Shaping a minibinder against a DUF4806 domain-containing protein

The target is a DUF4806 domain-containing protein from Myrmicinae ants, possibly a single domain of it.

Target sequence: MEEVKYEILTLKRNQEYIKEGMDILLTTNNNIDVNKFSRLLPITTVESFNDIDNALGNSEEDFKSLMQYLNLAHGETVNQLVPSVMKLIMKKDVSIHFSGCGKKKKRDFSATNIAAAVFGIVSKKIPNATRSEMFKRISKFLAESGDREGGRKARLNAVN

Starting binder, 88 residues: MDSIIEAFEKIIERFDDDEEREELRRLFKELLEGGSDEAYRKLREIFKGQDKEILLDFRYYLARSYVENSSSVVWELIQIIGELLGEA

The predicted pose of the binder on its target:
Amino acid sequence: MEEVKYEILTLKRNQEYIKEGMDILLTTNNNIDVNKFSRLLPITTVESFNDIDNALGNSEEDFKSLMQYLNLAHGETVNQLVPSVMKLIMKKDVSIHFSGCGKKKKRDFSATNIAAAVFGIVSKKIPNATRSEMFKRISKFLAESGDREGGRKARLNAVN
Amino acid sequence: MDSIIEAFEKIIERFDDDEEREELRRLFKELLEGGSDEAYRKLREIFKGQDKEILLDFRYYLARSYVENSSSVVWELIQIIGELLGEA
Repeated sequence: MEEVKYEILTLKRNQEYIKEGMDILLTTNNNIDVNKFSRLLPITTVESFNDIDNALGNSEEDFKSLMQYLNLAHGETVNQLVPSVMKLIMKKDVSIHFSGCGKKKKRDFSATNIAAAVFGIVSKKIPNATRSEMFKRISKFLAESGDREGGRKARLNAVN
Repeated sequence: MDSIIEAFEKIIERFDDDEEREELRRLFKELLEGGSDEAYRKLREIFKGQDKEILLDFRYYLARSYVENSSSVVWELIQIIGELLGEA
């Protein structure tokens, strides 16, 4: 029953919140914010994206914490898992600024430290996935955000 | 352990020149034995001259390795490749 499954997911979320509080208590001596990404993600501004990406480049602990947080994403295939991971990371207001296509006005997502974490976690959960598969699905996710901002979404919404 | 060696061997296979392959093996071995700023610098110079696809493949091999057995050497290499990707 989907209702029972929904209740189980809610209980898991509540358990994760309690675990997060306990982890804060256990790691205060390490000066580490316990899974800080539960409160920082999804990213809503390009400025926050830049800050987080820079932190990942300077802190192995932050890099590990991000991967741990992204482990919450669900999916049995690259086509299911990549969108779930990307939605945990950023809102469409941010993703429209990125591309895998080398557009003049868009940043290269593949060059970011956040992208490295995405590839790592997807490869952990789907060991047979190739980089090309992941890259194509990430590029599709980013392009779909641009399409919605570029008018395709507006046209579809007008019909519906 | 085995995953870091696999990542190194996979990227070495992308180079056609035997002298470059041997230099990479030497540098990767040096990193595993404790590393040095000079070894990291030489690796950066080698990869600075490579196509974006080679850089992306190496970072992917490194990310897979990191997930299986986190290693500060692997993390440093991920950062070096990421910086090169940002320069390209």

The binder presents its fourth and fifth helices to a largely helical site. Helix 4 lies across target A116, F119, G120 and S123, with salt bridges to D108 and R131 at one end. Helix 5 meets target G57 through E60, F63 and A111.

All structures here are computed, and every verdict on binding is drawn from them without any measurement. Each candidate is made from, and compared with, the best design so far, called the reference. Replacements always refer to the binder.

Candidate 1. With R59L and V67Q, predicted binding is much weaker. Binder R59 hydrogen-bonds to the backbone of target S110 and T112, which leucine cannot do; it rests on target F119 instead. Glutamine keeps valine's contacts with target M67, G120 and K124. The lost bonds are a plausible cause, though neither replacement is tested alone.

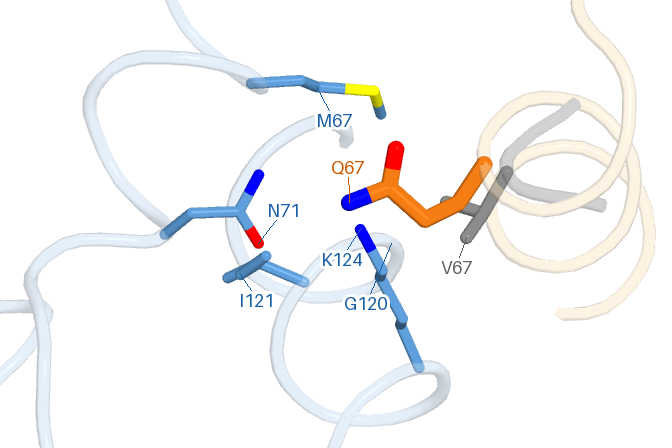
V67Q beside target M67, G120 and K124, with the old side chain gray, the new one orange and target residues blue. In every panel, a dashed line is a polar contact in that particular model; a bond that most other predictions lack is treated as absent in the text.

Candidate 2. R64K and E76I give stronger predicted binding. Like arginine, the helix 4 lysine lies against target S123 and bonds to the P127 backbone. Position 76, on helix 5, makes no lasting target contact before or after. The contacts leave the gain unexplained, and both replacements enter the reference.

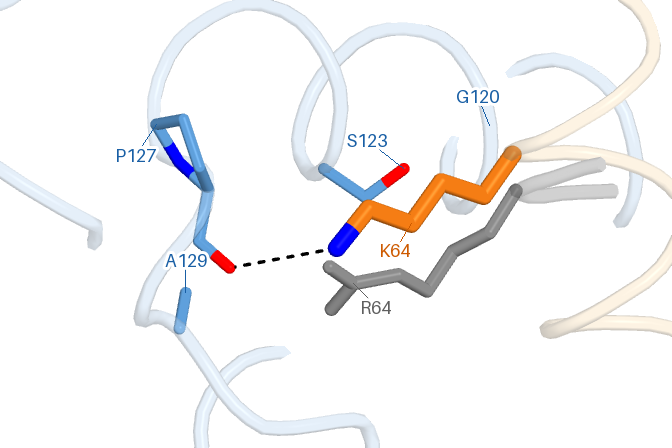
R64K near target S123 and P127.

Candidate 3. G86R strengthens predicted binding and is carried forward. Glycine at this end of helix 5 has no steady partner. Arginine leans on target A111 and hydrogen-bonds to its backbone and to N113. The benefit probably comes from having a side chain long enough to reach this patch.

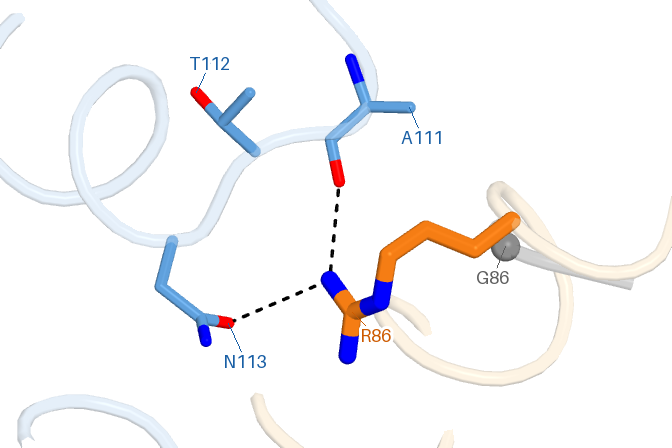
G86R with target A111, T112 and N113.

Candidate 4. Predicted binding falls sharply with I78T. The helix 5 isoleucine sits against target F63, whereas the smaller, polar threonine only grazes A116. The aromatic ring appears to need a substantial nonpolar neighbor.

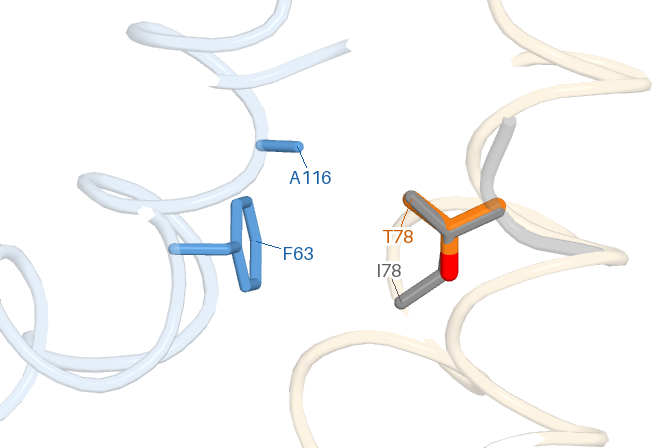
I78T with target F63 and A116.

Candidate 5. Combining K52T and A63K makes predicted binding far weaker, and no reliable pose emerges. In the reference, binder K52 pairs with target D108 and bonds to the C101 backbone, while binder A63 just brushes target A116 and G120. Removing a salt bridge or crowding a charge into that small space could each be responsible.

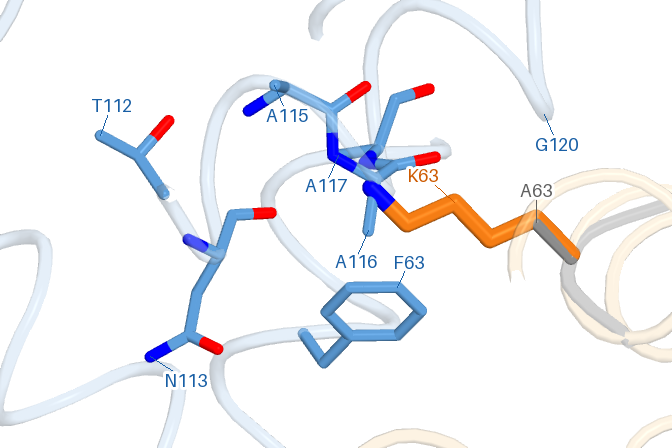
A63K, laid onto the earlier design's pose, near target F63, A116 and G120.

Candidate 6. Y66H greatly weakens predicted binding. The helix 4 tyrosine hydrogen-bonds to target E60 and spreads over E60, F63 and K64. Histidine retains only F63, which suggests that its shorter ring cannot span this surface.

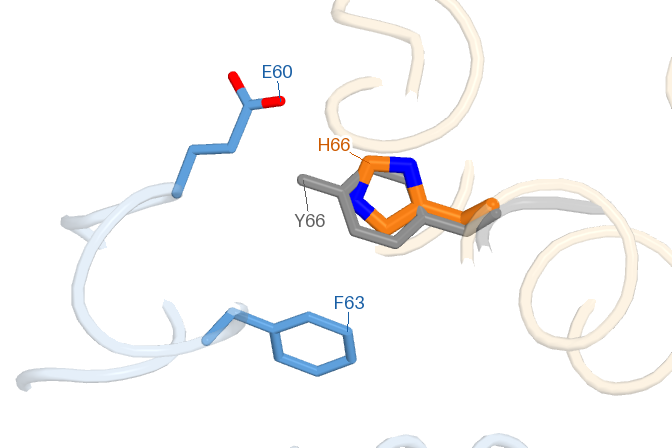
Y66H with target E60 and F63, the old binder laid onto the new pose.

Candidate 7. For S72W with W75S, predicted binding is much weaker and the binder cannot be placed with confidence. Binder S72 had bonded to target E60, and W75 had covered target G57 through E60 and F63. The exchange probably strips that patch of its cover while adding bulk at a small polar contact.

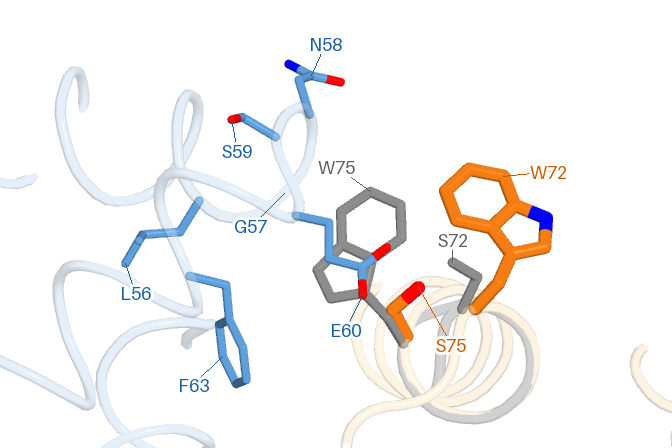
W75S and S72W, laid onto the earlier design's pose, beside target G57 through E60 and F63.

Candidate 8. Y60F leaves predicted binding about the same, and the reference stands. Phenylalanine keeps tyrosine's packing against target F119, S123, R131 and M134 but lacks the hydroxyl that bonds to the A129 backbone. Filling this site seems to matter more than making that bond.

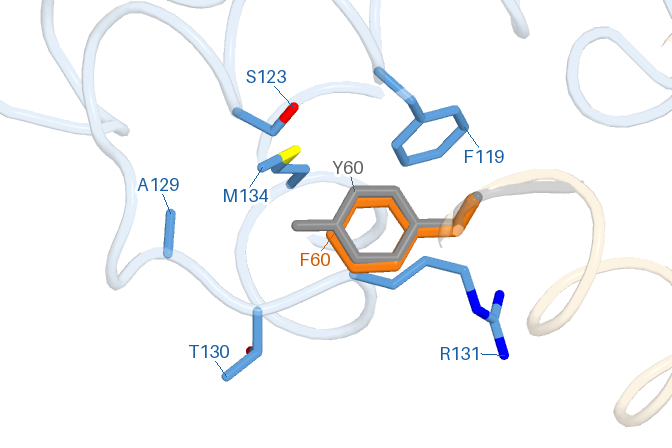
Y60F among target F119, S123, A129, R131 and M134.

Candidate 9. Pairing K52T with V67Y yields weaker predicted binding. Threonine gives up lysine's links to target D108 and C101. Tyrosine trades contact with target G120 for I121 and bonds to N71, and either replacement could carry the cost. A pose survives K52T here, hinting that A63K contributed to the collapse of candidate 5.

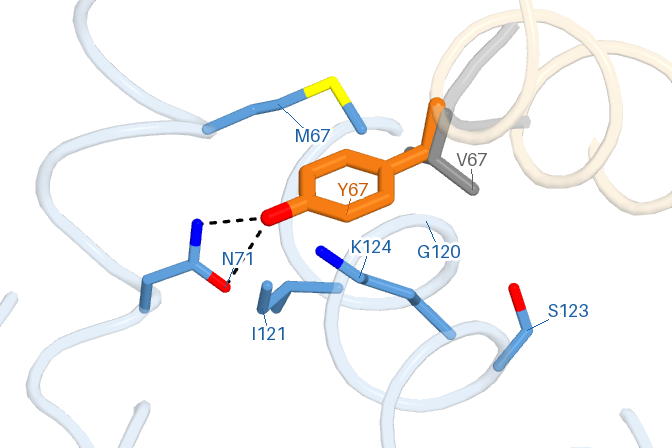
V67Y among target M67, N71, G120, I121 and K124.

Candidate 10. Predicted binding is essentially unchanged by V67S and Q79L, so neither is kept. Serine loses valine's contact with target M67 but bonds to the G120 backbone, perhaps in compensation. Leucine rests on target G57 as glutamine did. Nearby, binder R59 shifts its bonding from target S110 toward A111 and N113.

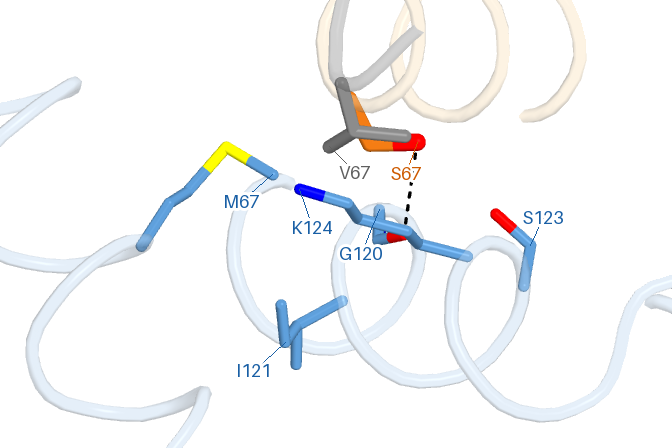
V67S near target M67, G120 and K124.

Candidate 11. R59A and Y60M together make predicted binding far weaker, leaving no dependable pose. Alanine cannot supply arginine's bonds to the target backbone at S110 and T112, and methionine replaces the ring that lay against target F119 and M134. The parallel with candidate 1 casts suspicion on the loss of R59.

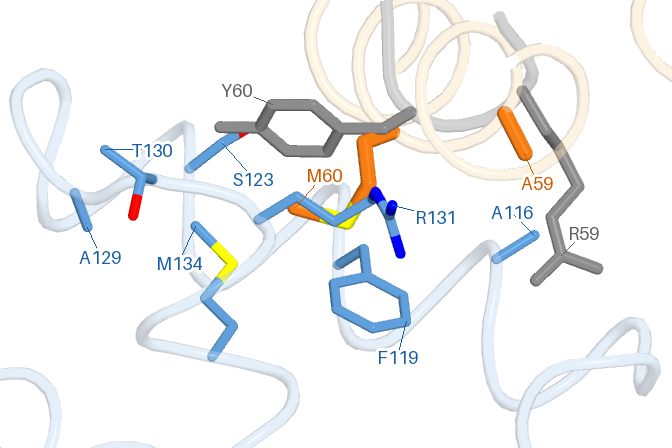
Y60M and R59A, laid onto the earlier design's pose, near target A116, F119, R131 and M134.

Candidate 12. L56I brings a large drop in predicted binding. Leucine touches both target S110 and R131, while isoleucine keeps only S110. Further along helix 4, binder R59, Y60 and K64 lose contacts with target A116, S123 and P127, respectively. Branching closer to the backbone may disturb how the whole helix sits.

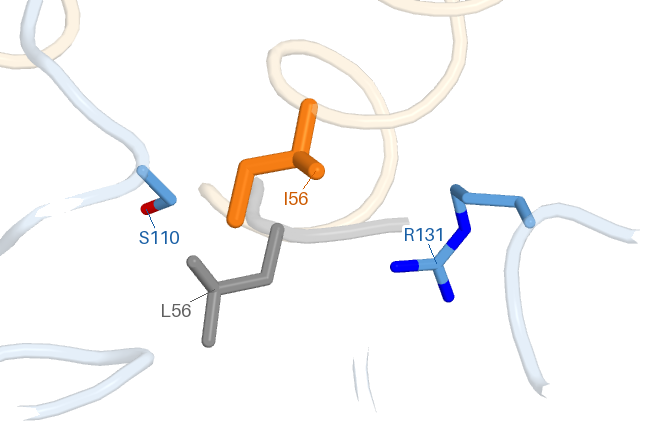
L56I with target S110 and R131.

Candidate 13. With Y60M and W75Y, predicted binding is stronger, and both join the reference. Methionine preserves the packing against target F119, S123, R131 and M134, further implicating R59A in candidate 11. The new tyrosine stays against target S59, E60 and F63 and adds hydrogen bonds to the backbone from L56 through S59. Binder K64 and E68 also gain contact with target K124, and V67 with I121, although K64 loses its bond to P127. The two replacements share the credit.

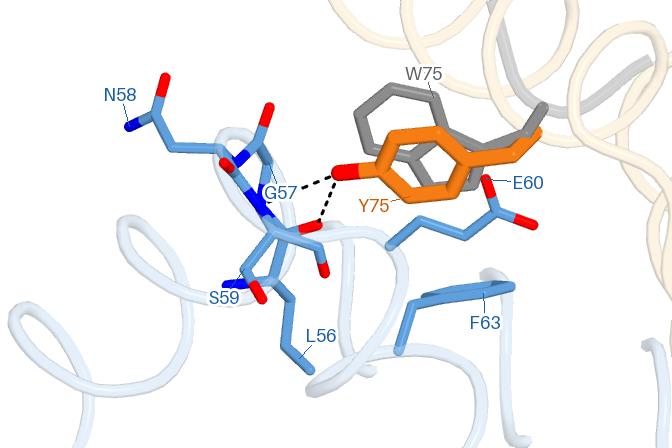
W75Y beside target L56 through E60 and F63.

Candidate 14. K52R with R86M makes little difference to predicted binding and is not adopted. Arginine maintains the salt bridge to target D108. Methionine still lies on target A111 without bonding to its backbone, a bond that binder R59 picks up. Reach may count for more than charge at position 86.

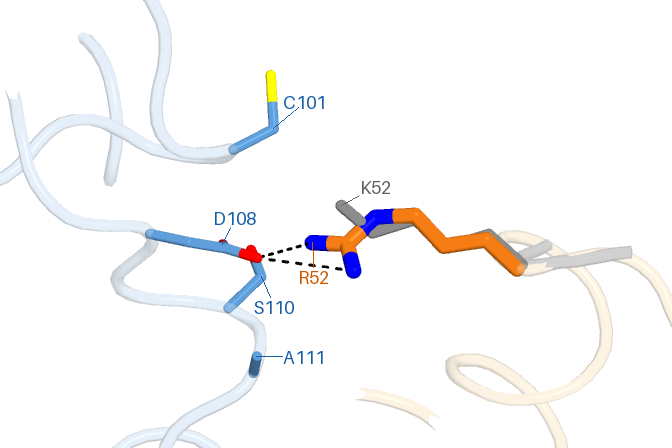
K52R near target C101 and D108.

Candidate 15. Predicted binding weakens with D57N and A63L. Asparagine reduces the salt bridge with target R131 to a neutral hydrogen bond. Leucine presses on target F63, A116 and G120, while binder M60, K64 and V67 lose contacts with target S123, K124 and I121, respectively. Lost charge, extra bulk wedging the helix outward, or both could explain this.

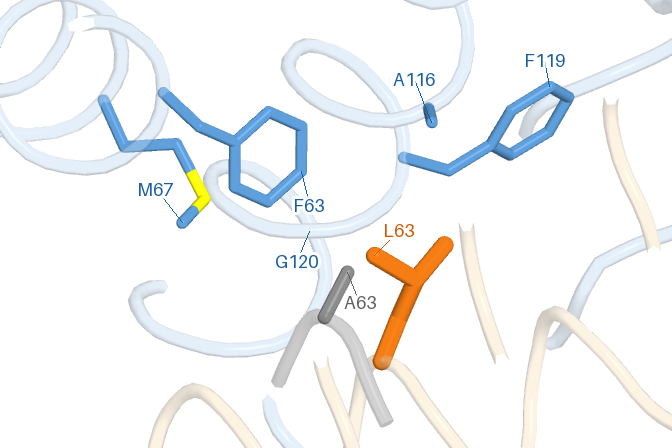
A63L among target F63, A116 and G120.

Candidate 16. S70N and Y75F leave predicted binding roughly level, so the reference is retained. In the binder's loop, asparagine touches target K64 but loses serine's hydrogen bond to it. Phenylalanine keeps the packing on target S59, E60 and F63 without tyrosine's backbone bonds. Those bonds therefore seem dispensable, and a doubtful explanation for the gain in candidate 13.

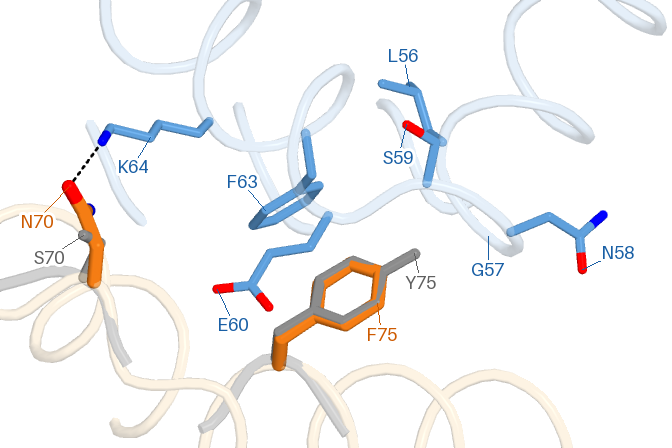
Y75F and S70N near target L56 through E60, F63 and K64.

The best design overall is candidate 13, carrying Y60M, R64K, W75Y, E76I and G86R. Its modelled interface is confident, and its predicted binding is much stronger than that of the starting design.

Final sequence: MDSIIEAFEKIIERFDDDEEREELRRLFKELLEGGSDEAYRKLREIFKGQDKEILLDFRMYLAKSYVENSSSVVYILIQIIGELLREA

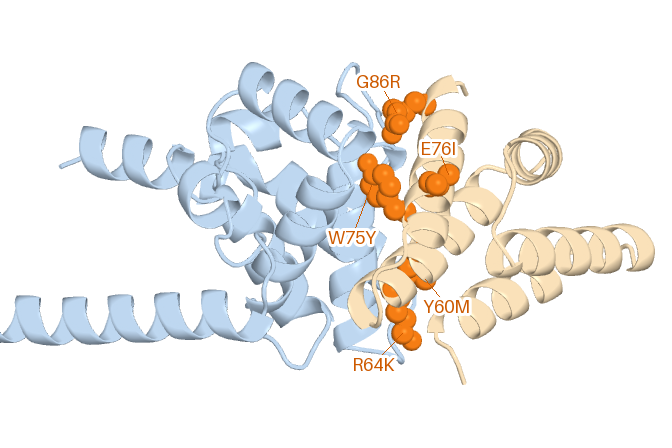
The final complex, with the target pale blue, the binder pale orange and side chains that differ from the start as orange spheres.

For this target, the predictions favor well-fitted packing supported by selected polar contacts. Around target F63 and E60, they favor tyrosine at binder position 66, a ring such as tyrosine or phenylalanine at 75, and isoleucine at 78. Position 60 needs a large side chain against target F119 and M134, with methionine, phenylalanine and tyrosine all accommodated. Leucine suits 56, and a long side chain at 86 reaches target A111.

Paired replacements suggest, less firmly, keeping arginine at 59 for the target backbone, a positive charge at 52 for target D108, aspartate at 57 for target R131, and small residues at 63, 67 and 72. The predictions argue most clearly against isoleucine at 56, histidine at 66 and threonine at 78, while the hydroxyl groups at 60 and 75 appear optional.